# Substitutions in a minibinder against an Aquisalinus DUF1499 protein

The target was a DUF1499 domain-containing protein from Aquisalinus.

Target sequence: MIDFLTFTRPSRPNNYLACTEEHCPKAGCDLPAPVFDVPLAQLVEAWEALIAEQPRLEETARSSDGWQREYVQRTRFLHLPDTITVRFVAGEEGGLPATRVLLHSQARYGYYDFGVNKQRVLGWLADLERRLPLK

Starting binder sequence: VSEEEERLREMKRESLREIFQLLSELGLPDEEAREFAPAFFAAKNEDEFLAVFNRFRRRLQREFAEKARREERRRQ

In silico complex, binder last:
């Protein structure tokens, strides 16, 4: 799995990263990672509901604390693997629980992904925003 | 546009994106893509589309496997 603290992004235009400078100091973010006004466990529950709806998706790894997870989604016709990594980061804003989502999506094969990984990150984060209060 | 025509257009668009994504891994677009394209776009239904697609897919998979073997030999 990715270590977001040491992660450097591939030079290929075939991935998309929602993160922060604090959590991905070496990678450069495409999108600021969203913060939700919920405890960590509630965010994970919403995420698992979202994941269960995705076609051709398999969880391939999980961190020992359970707050970082890796998935592979395969394309419909050629079954090309895309690797997705999520990390949930607990925190506080104004003394209330707030949880941040770090999300990376990358094609394993292909120099160009034609925007598929960007569309996935944006689409999945938008789905979470429909399920949860956003800060 | 009928539901079947819309479904065929979506299948063509999605499969074409996957094909070009794999071609970009192999370097430049394969010359075979130029020979293949007329039959691909001429398909009128899902059966004709799948027949052409599977022929091209098998060729691409052989090219990709051979590239991977060459890279492995180079490292040894």
């Amino acid at each position: 799995m990715i270590d977001f603290l040491t992660f450097t992004r591939p030079s290929r235009p075939n991935n998309y990263l929602a993160c922060t400078e604090e959590h991905c100091p070496k990678a450069g973010c495409d999108l600021p990672a969203p913060v939700f006004d919920v405890p960590l466990a509630q965010l994970v529950e919403a995420w698992e509901a979202l994941i269960a709806e995705q076609p051709r998706l398999e969880e391939t790894a999980r961190s020992s604390d359970g707050w970082q997870r890796e998935y592979v989604q395969r394309t419909r016709f050629l079954h090309l693997p895309d690797t997705i990594t999520v990390r949930f980061v607990a925190g506080e804003e104004g003394g209330l629980p707030a949880t941040r989502v770090l999300l990376h999506s990358q094609a394993r094969y292909g120099y160009y992904d034609f925007g598929v990984n960007k569309q996935r990150v944006l689409g999945w984060l938008a789905d979470l925003e429909r399920r949860l209060p956003l800060k | 546009v009928s539901e079947e025509e819309e479904r065929l257009r979506e299948m063509k668009r999605e499969s074409l994106r996957e094909i070009f994504q794999l071609l970009s891994e192999l370097g430049l677009p394969d010359e075979e893509a130029r020979e293949f394209a007329p039959a691909f776009f001429a398909a009128k239904n899902e059966d004709e589309f799948l027949a052409v697609f599977n022929r091209f897919r098998r060729r691409l998979q052989r090219e990709f496997a051979e590239k991977a073997r060459r890279e492995e030999r180079r490292r040894q």

All structures and binding effects described here were predicted by computation, and none was measured.

## Step 1: phenylalanine 20 to arginine, glutamine 21 to tyrosine

These two binder substitutions were predicted to weaken binding greatly relative to the starting design. In the binder's first helix, Phe20 had rested on target Phe114, while Gln21 had touched target Leu80, Asp113 and Phe114 and hydrogen-bonded to the Tyr109 backbone. The variant could not be placed reliably, so its contacts were unknown.

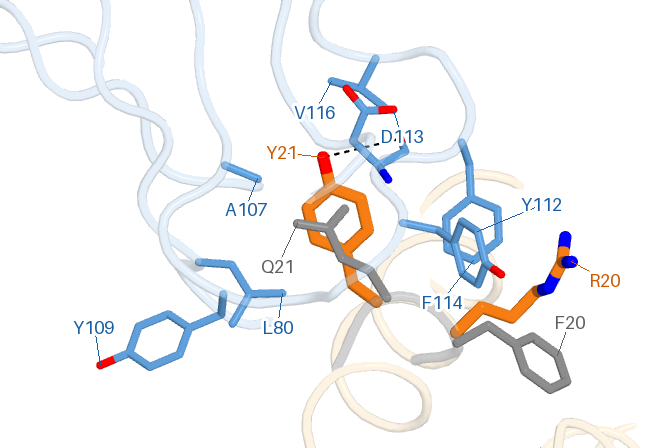
Binder phenylalanine 20 to arginine and glutamine 21 to tyrosine, with old side chains gray, new ones orange and target residues, including Leu80, Tyr109 and Phe114, blue. Each close-up shows one of several predicted models, with close polar atoms joined by dashes; the description keeps to bonds found in a majority of the models.

## Step 2: glutamate 14 to aspartate, glutamate 18 to glutamine

The calculation strongly disfavored this pair. Binder Glu14 had formed a salt bridge with target Arg76, and binder Glu18 had hydrogen-bonded to target Thr75 and the backbone of Arg76, Phe77 and Leu78. No dependable complex emerged, suggesting that even small changes in reach or charge mattered beside this target loop.

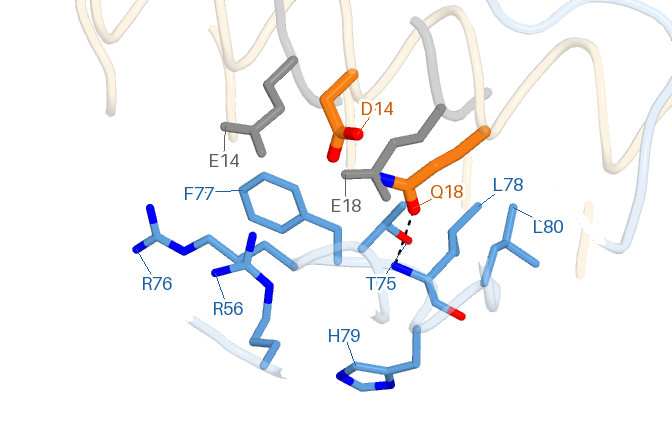
Binder glutamate 14 to aspartate and glutamate 18 to glutamine, near target Thr75 through Leu80.

## Step 3: glutamate 14 to arginine, phenylalanine 53 to methionine

By the model, this variant was far less likely to bind, and its position was uncertain. Arginine would have put a positive charge opposite target Arg76, while methionine replaced a ring in the binder's third helix that had lain against target Phe77 and Leu78.

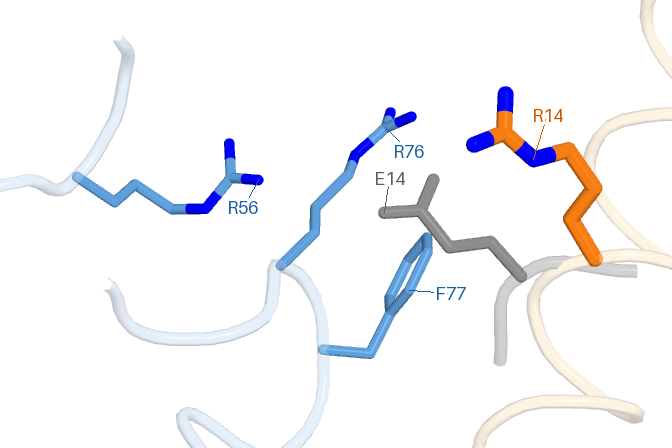
Binder glutamate 14 to arginine, overlaid on the earlier pose near target Arg56, Arg76 and Phe77.

## Step 4: glutamate 14 to phenylalanine, arginine 17 to tyrosine

The two aromatic substitutions were expected to reduce affinity sharply. Binder Arg17 had contacted target Phe114 and Val116, and phenylalanine could not reproduce binder Glu14's charge pairing with target Arg76. Without a trustworthy pose, the fit of the new rings could not be judged.

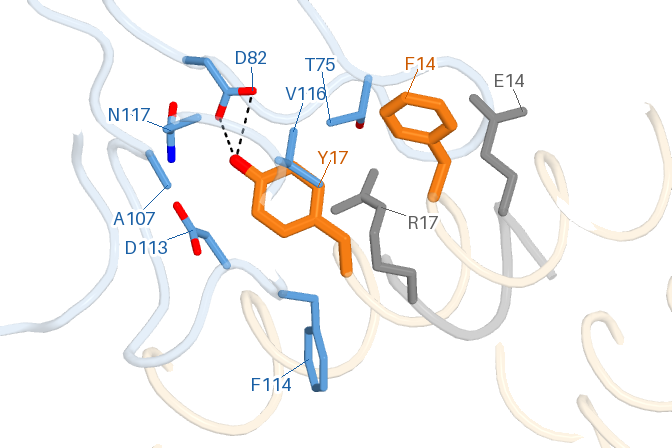
Binder glutamate 14 to phenylalanine and arginine 17 to tyrosine, with target Thr75, Phe114 and Val116.

## Step 5: glutamate 14 to glutamine, isoleucine 19 to methionine

This step was predicted to diminish binding. Binder Gln14 still lay against target Arg76 and Phe77, but the salt bridge was gone. Binder Met19, like the isoleucine before it, only grazed target Leu78. The missing charge was therefore the likelier cause, although neither substitution was tested alone.

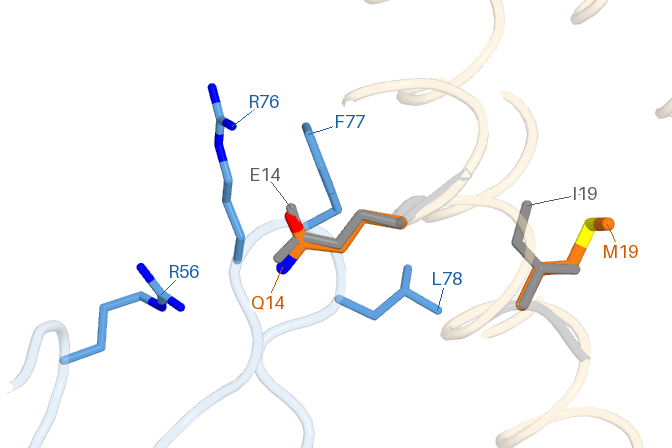
Binder glutamate 14 to glutamine and isoleucine 19 to methionine, beside target Arg76, Phe77 and Leu78.

## Step 6: glutamate 14 to tyrosine, leucine 22 to alanine

Binding was predicted to weaken markedly, and the model settled on no clear arrangement. The pair removed the acid facing target Arg76 and trimmed binder Leu22, which had packed against target Leu78. Either loss could have contributed.

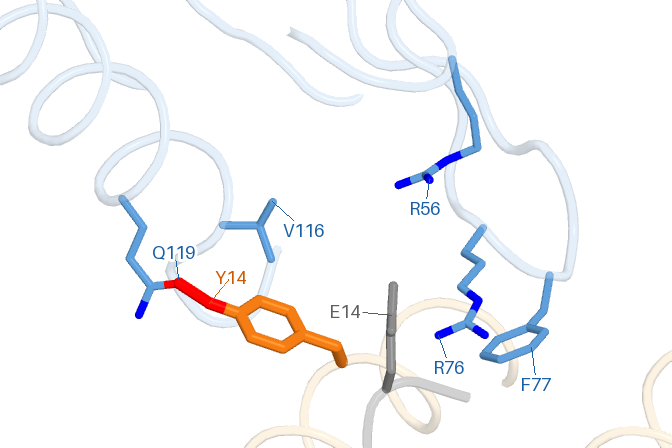
Binder glutamate 14 to tyrosine, with target Arg76, Phe77 and Val116.

## Step 7: glutamate 14 to glutamine, glutamate 18 to isoleucine

This combination was heavily disfavored by the calculation. Binder Gln14 had still allowed a defined complex in step 5, whereas none was found here. That pointed toward binder Ile18, whose hydrocarbon side chain could not accept hydrogen bonds from the target loop.

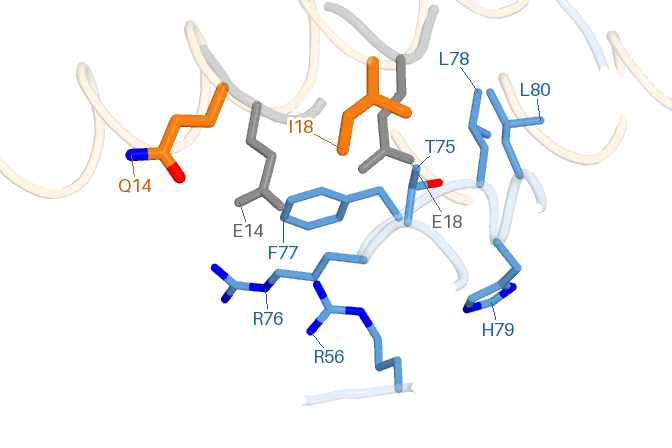
Binder glutamate 14 to glutamine and glutamate 18 to isoleucine, overlaid on the earlier pose near target Thr75 through Leu80.

## Step 8: glutamate 14 to arginine, serine 24 to asparagine

A large reduction in affinity was expected, and the starting design remained the running best. Binder Ser24 had hydrogen-bonded to the backbone of target Tyr111 and Tyr112. Asparagine may have been too bulky there, and arginine may have repelled target Arg76, but the pose was too uncertain to check either idea.

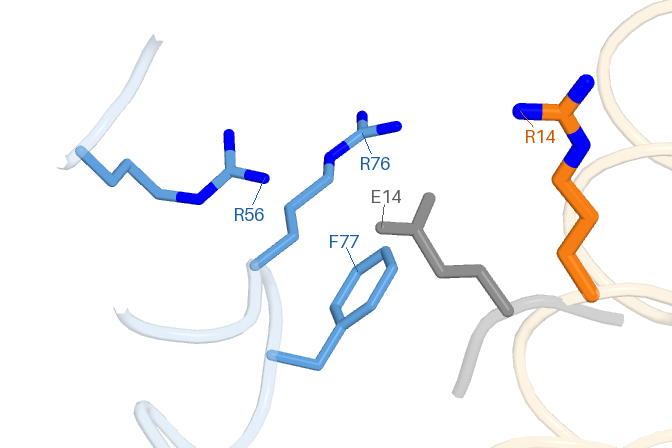
Binder glutamate 14 to arginine, superimposed on the earlier pose beside target Arg56, Arg76 and Phe77.

## Step 9: phenylalanine 20 to glutamate, phenylalanine 53 to isoleucine

Together these substitutions were predicted to boost binding, and both entered the running best. Binder Glu20 kept the contact with target Phe114, so that contact did not require a ring. Binder Ile53 retained target Phe77 but lost Leu78.

Nearby, binder Phe49 gained packing against target Phe77, binder Phe56 reached target Leu78, and binder Arg57 hydrogen-bonded to the target Phe77 backbone. The smaller isoleucine may have let the third helix settle against the loop, though its effect was not isolated.

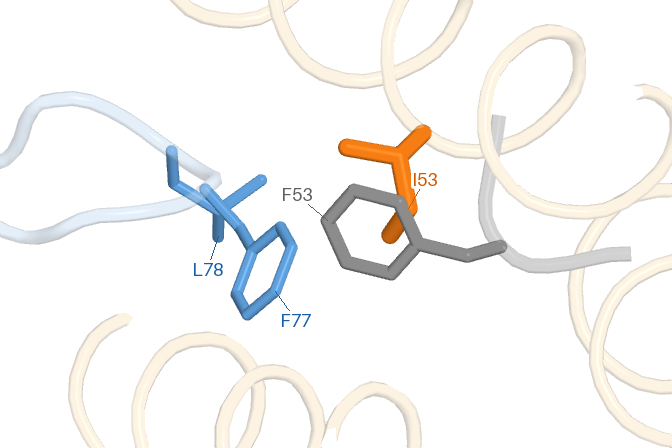
Binder phenylalanine 53 to isoleucine, beside target Phe77 and Leu78.

## Step 10: glutamate 14 to serine, glutamate 18 to aspartate

The model rated this variant much less likely to bind than the new running best and gave it no reliable placement. Serine could not form the salt bridge to target Arg76. Aspartate preserved the charge of binder Glu18 but, one carbon shorter, may not have reached the target backbone.

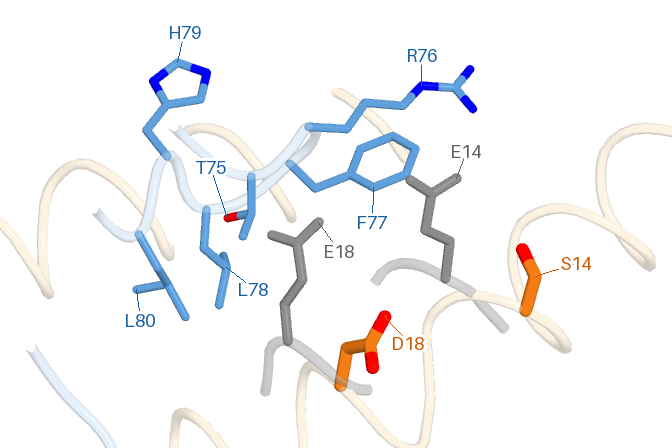
Binder glutamate 14 to serine and glutamate 18 to aspartate, overlaid on the earlier pose near target Thr75 through Leu80.

## Step 11: arginine 57 to glutamate, leucine 60 to isoleucine

These substitutions were predicted to diminish binding severely. Binder Arg57 had hydrogen-bonded to the target Phe77 backbone and lain along Leu78 and His79, whereas glutamate made only a hydrogen bond to target His79. Binder Leu60 had touched target Leu78, but isoleucine found no lasting partner. Both changes apparently loosened the third helix's hold.

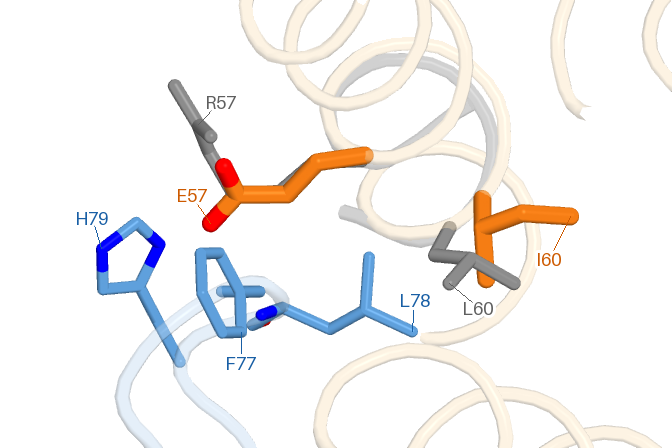
Binder arginine 57 to glutamate and leucine 60 to isoleucine, near target Phe77, Leu78 and His79.

## Step 12: leucine 22 to valine, phenylalanine 64 to methionine

The calculation favored this pair, which was carried forward. In the running best, binder Leu22 had only brushed target Tyr109, while valine packed against target Leu80. Binder Met64 kept phenylalanine's contact with target Tyr109 but not Leu80, and binder Arg17 lost target Phe114 and Val116. The smaller hydrophobic side chains may have fitted better, but the contacts did not clearly explain the gain.

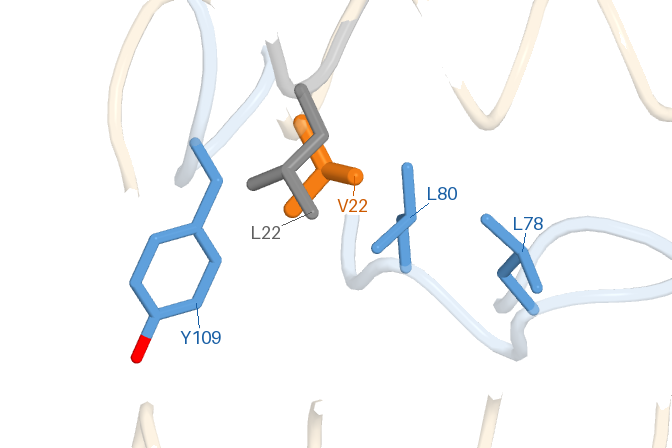
Binder leucine 22 to valine, with target Leu78, Leu80 and Tyr109.

## Step 13: phenylalanine 49 to glutamine, leucine 60 to glutamine

Introducing two glutamines was expected to reduce affinity greatly. Binder Phe49 and Leu60 had rested on target Phe77 and Leu78, respectively. Polar amides were probably poor partners for those greasy side chains, although no credible pose was available to show this.

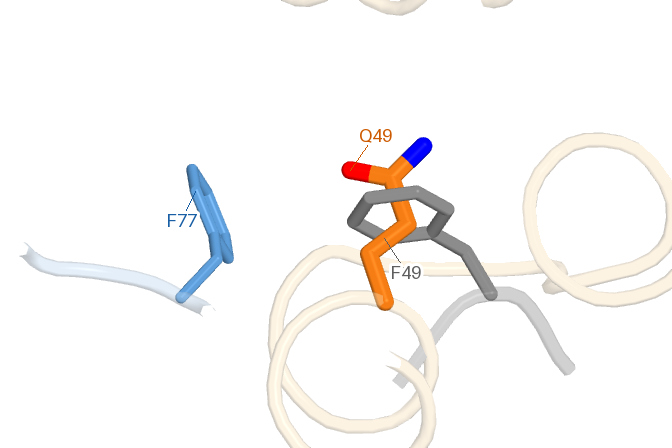
Binder phenylalanine 49 to glutamine, superimposed on the earlier pose beside target Phe77.

## Step 14: glutamate 18 to phenylalanine, glutamate 20 to aspartate

Much weaker binding was predicted for this variant, whose placement was unresolved. Phenylalanine put a bulky ring where binder Glu18 had made its hydrogen bonds, plausibly the main problem. Shortening binder Glu20 could also have disturbed its contact with target Phe114.

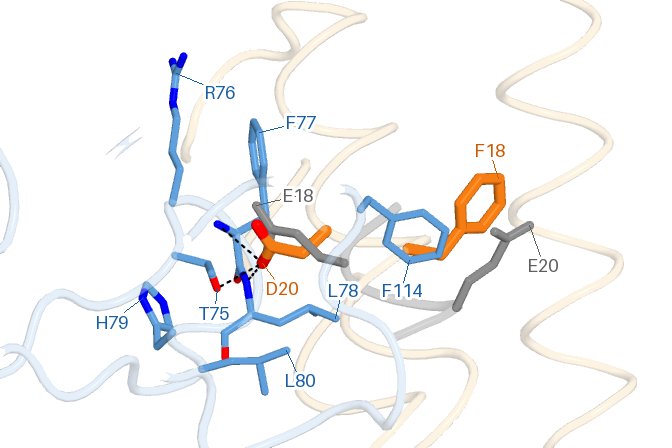
Binder glutamate 18 to phenylalanine and glutamate 20 to aspartate, with target Thr75 through Leu80 and Phe114.

## Step 15: glutamine 21 to arginine, leucine 60 to valine

This pair was predicted to strengthen binding and joined the running best. Binder Arg21 preserved glutamine's hydrogen bond to the target Tyr109 backbone and its contact with Phe114. It also packed against target Leu80 and Gly110 and formed a salt bridge with Asp82, on a target strand.

Binder Val60 lost leucine's contact with target Leu78 and merely skimmed Leu80. Binder Ile19 also left target Leu78, but binder Ile53 now touched that residue and binder Gln61 hydrogen-bonded to its backbone. Arginine's reach and charge offered a plausible explanation, though the rearranged contacts may have contributed.

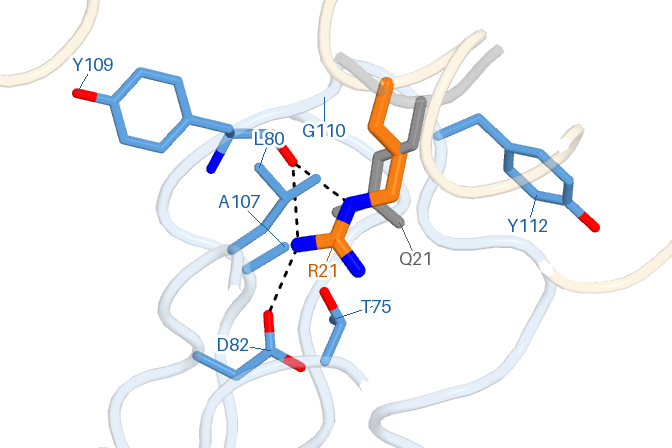
Binder glutamine 21 to arginine, among target Leu80, Asp82, Tyr109 and Gly110.

## Step 16: glutamate 18 to leucine, phenylalanine 49 to leucine

With two new leucines, the design was far less likely to bind, by the model, and yielded no convincing complex. Leucine could not replace binder Glu18's hydrogen bonds, and it offered less surface to target Phe77 than binder Phe49 had.

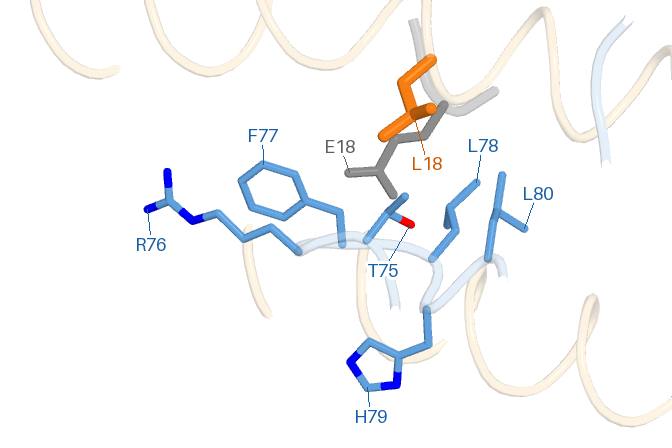
Binder glutamate 18 to leucine, overlaid on the earlier pose near target Thr75 through Leu80.

## Step 17: serine 24 to glycine, isoleucine 53 to methionine

Predicted binding was essentially unchanged, so neither substitution was kept. Glycine gave up binder Ser24's hydrogen bond to the target Tyr111 backbone. Binder Met53 touched target Phe77 and Leu78 as isoleucine had, and binder Leu50 gained contact with target Phe77. Either both changes mattered little or their effects cancelled.

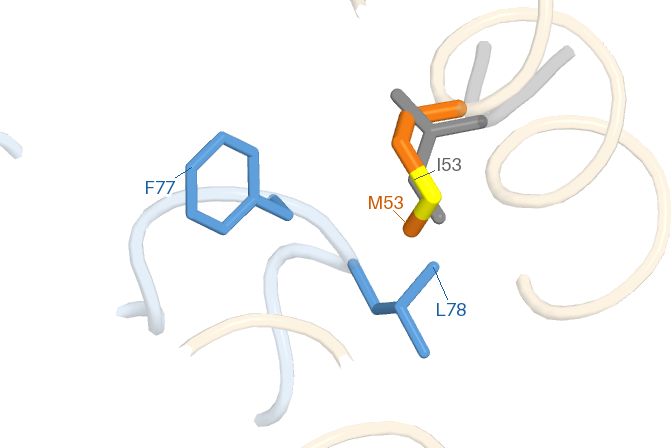
Binder isoleucine 53 to methionine, beside target Phe77 and Leu78.

## The resulting design

The best design came from step 15 and was predicted to bind far more strongly than the starting one. It carried phenylalanine 20 to glutamate, glutamine 21 to arginine, leucine 22 to valine, phenylalanine 53 to isoleucine, leucine 60 to valine and phenylalanine 64 to methionine.

Final binder sequence: VSEEEERLREMKRESLREIERVLSELGLPDEEAREFAPAFFAAKNEDEFLAVINRFRRRVQREMAEKARREERRRQ

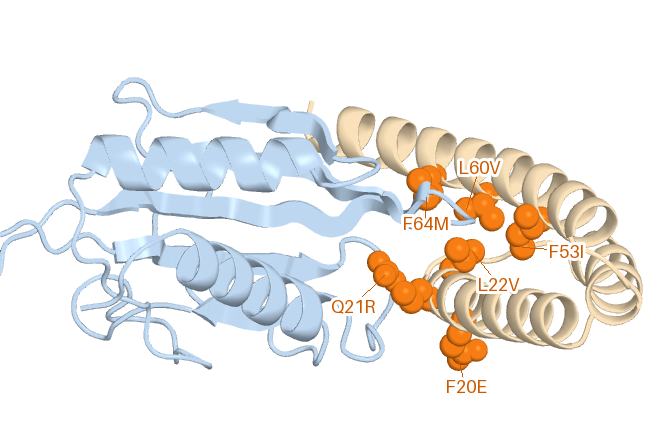
The whole final complex, with the target pale blue, the binder pale orange and side chains that differ from the start as orange spheres.

## What this target wanted from a binder

The predictions favored a first helix with well-placed charges. Binder Glu18 hydrogen-bonded to target Thr75 and the adjoining loop backbone, binder Glu10 and Glu14 paired with target Arg76, and binder Arg21 reached target Asp82. Binder Glu25 paired with target Arg12, although it, like binder Glu10, was never varied.

They also favored hydrophobic cover for target Phe77 and Leu78, supplied by binder Met11, Phe49, Phe56 and a medium-sized residue such as isoleucine or methionine at position 53. Binder Arg57 and Gln61 added hydrogen bonds to the nearby target backbone. Modest hydrophobic side chains suited binder positions 22 and 64, facing target Leu80 and Tyr109, while binder position 20 did not need to be aromatic.

Because substitutions always came in pairs, these preferences were inferences. Still, every variant that replaced binder Glu14 or Glu18 was disfavored, even with aspartate or glutamine. The predictions also argued against making binder positions 49 and 60 both polar and, more tentatively, against reversing the charge of binder Arg57.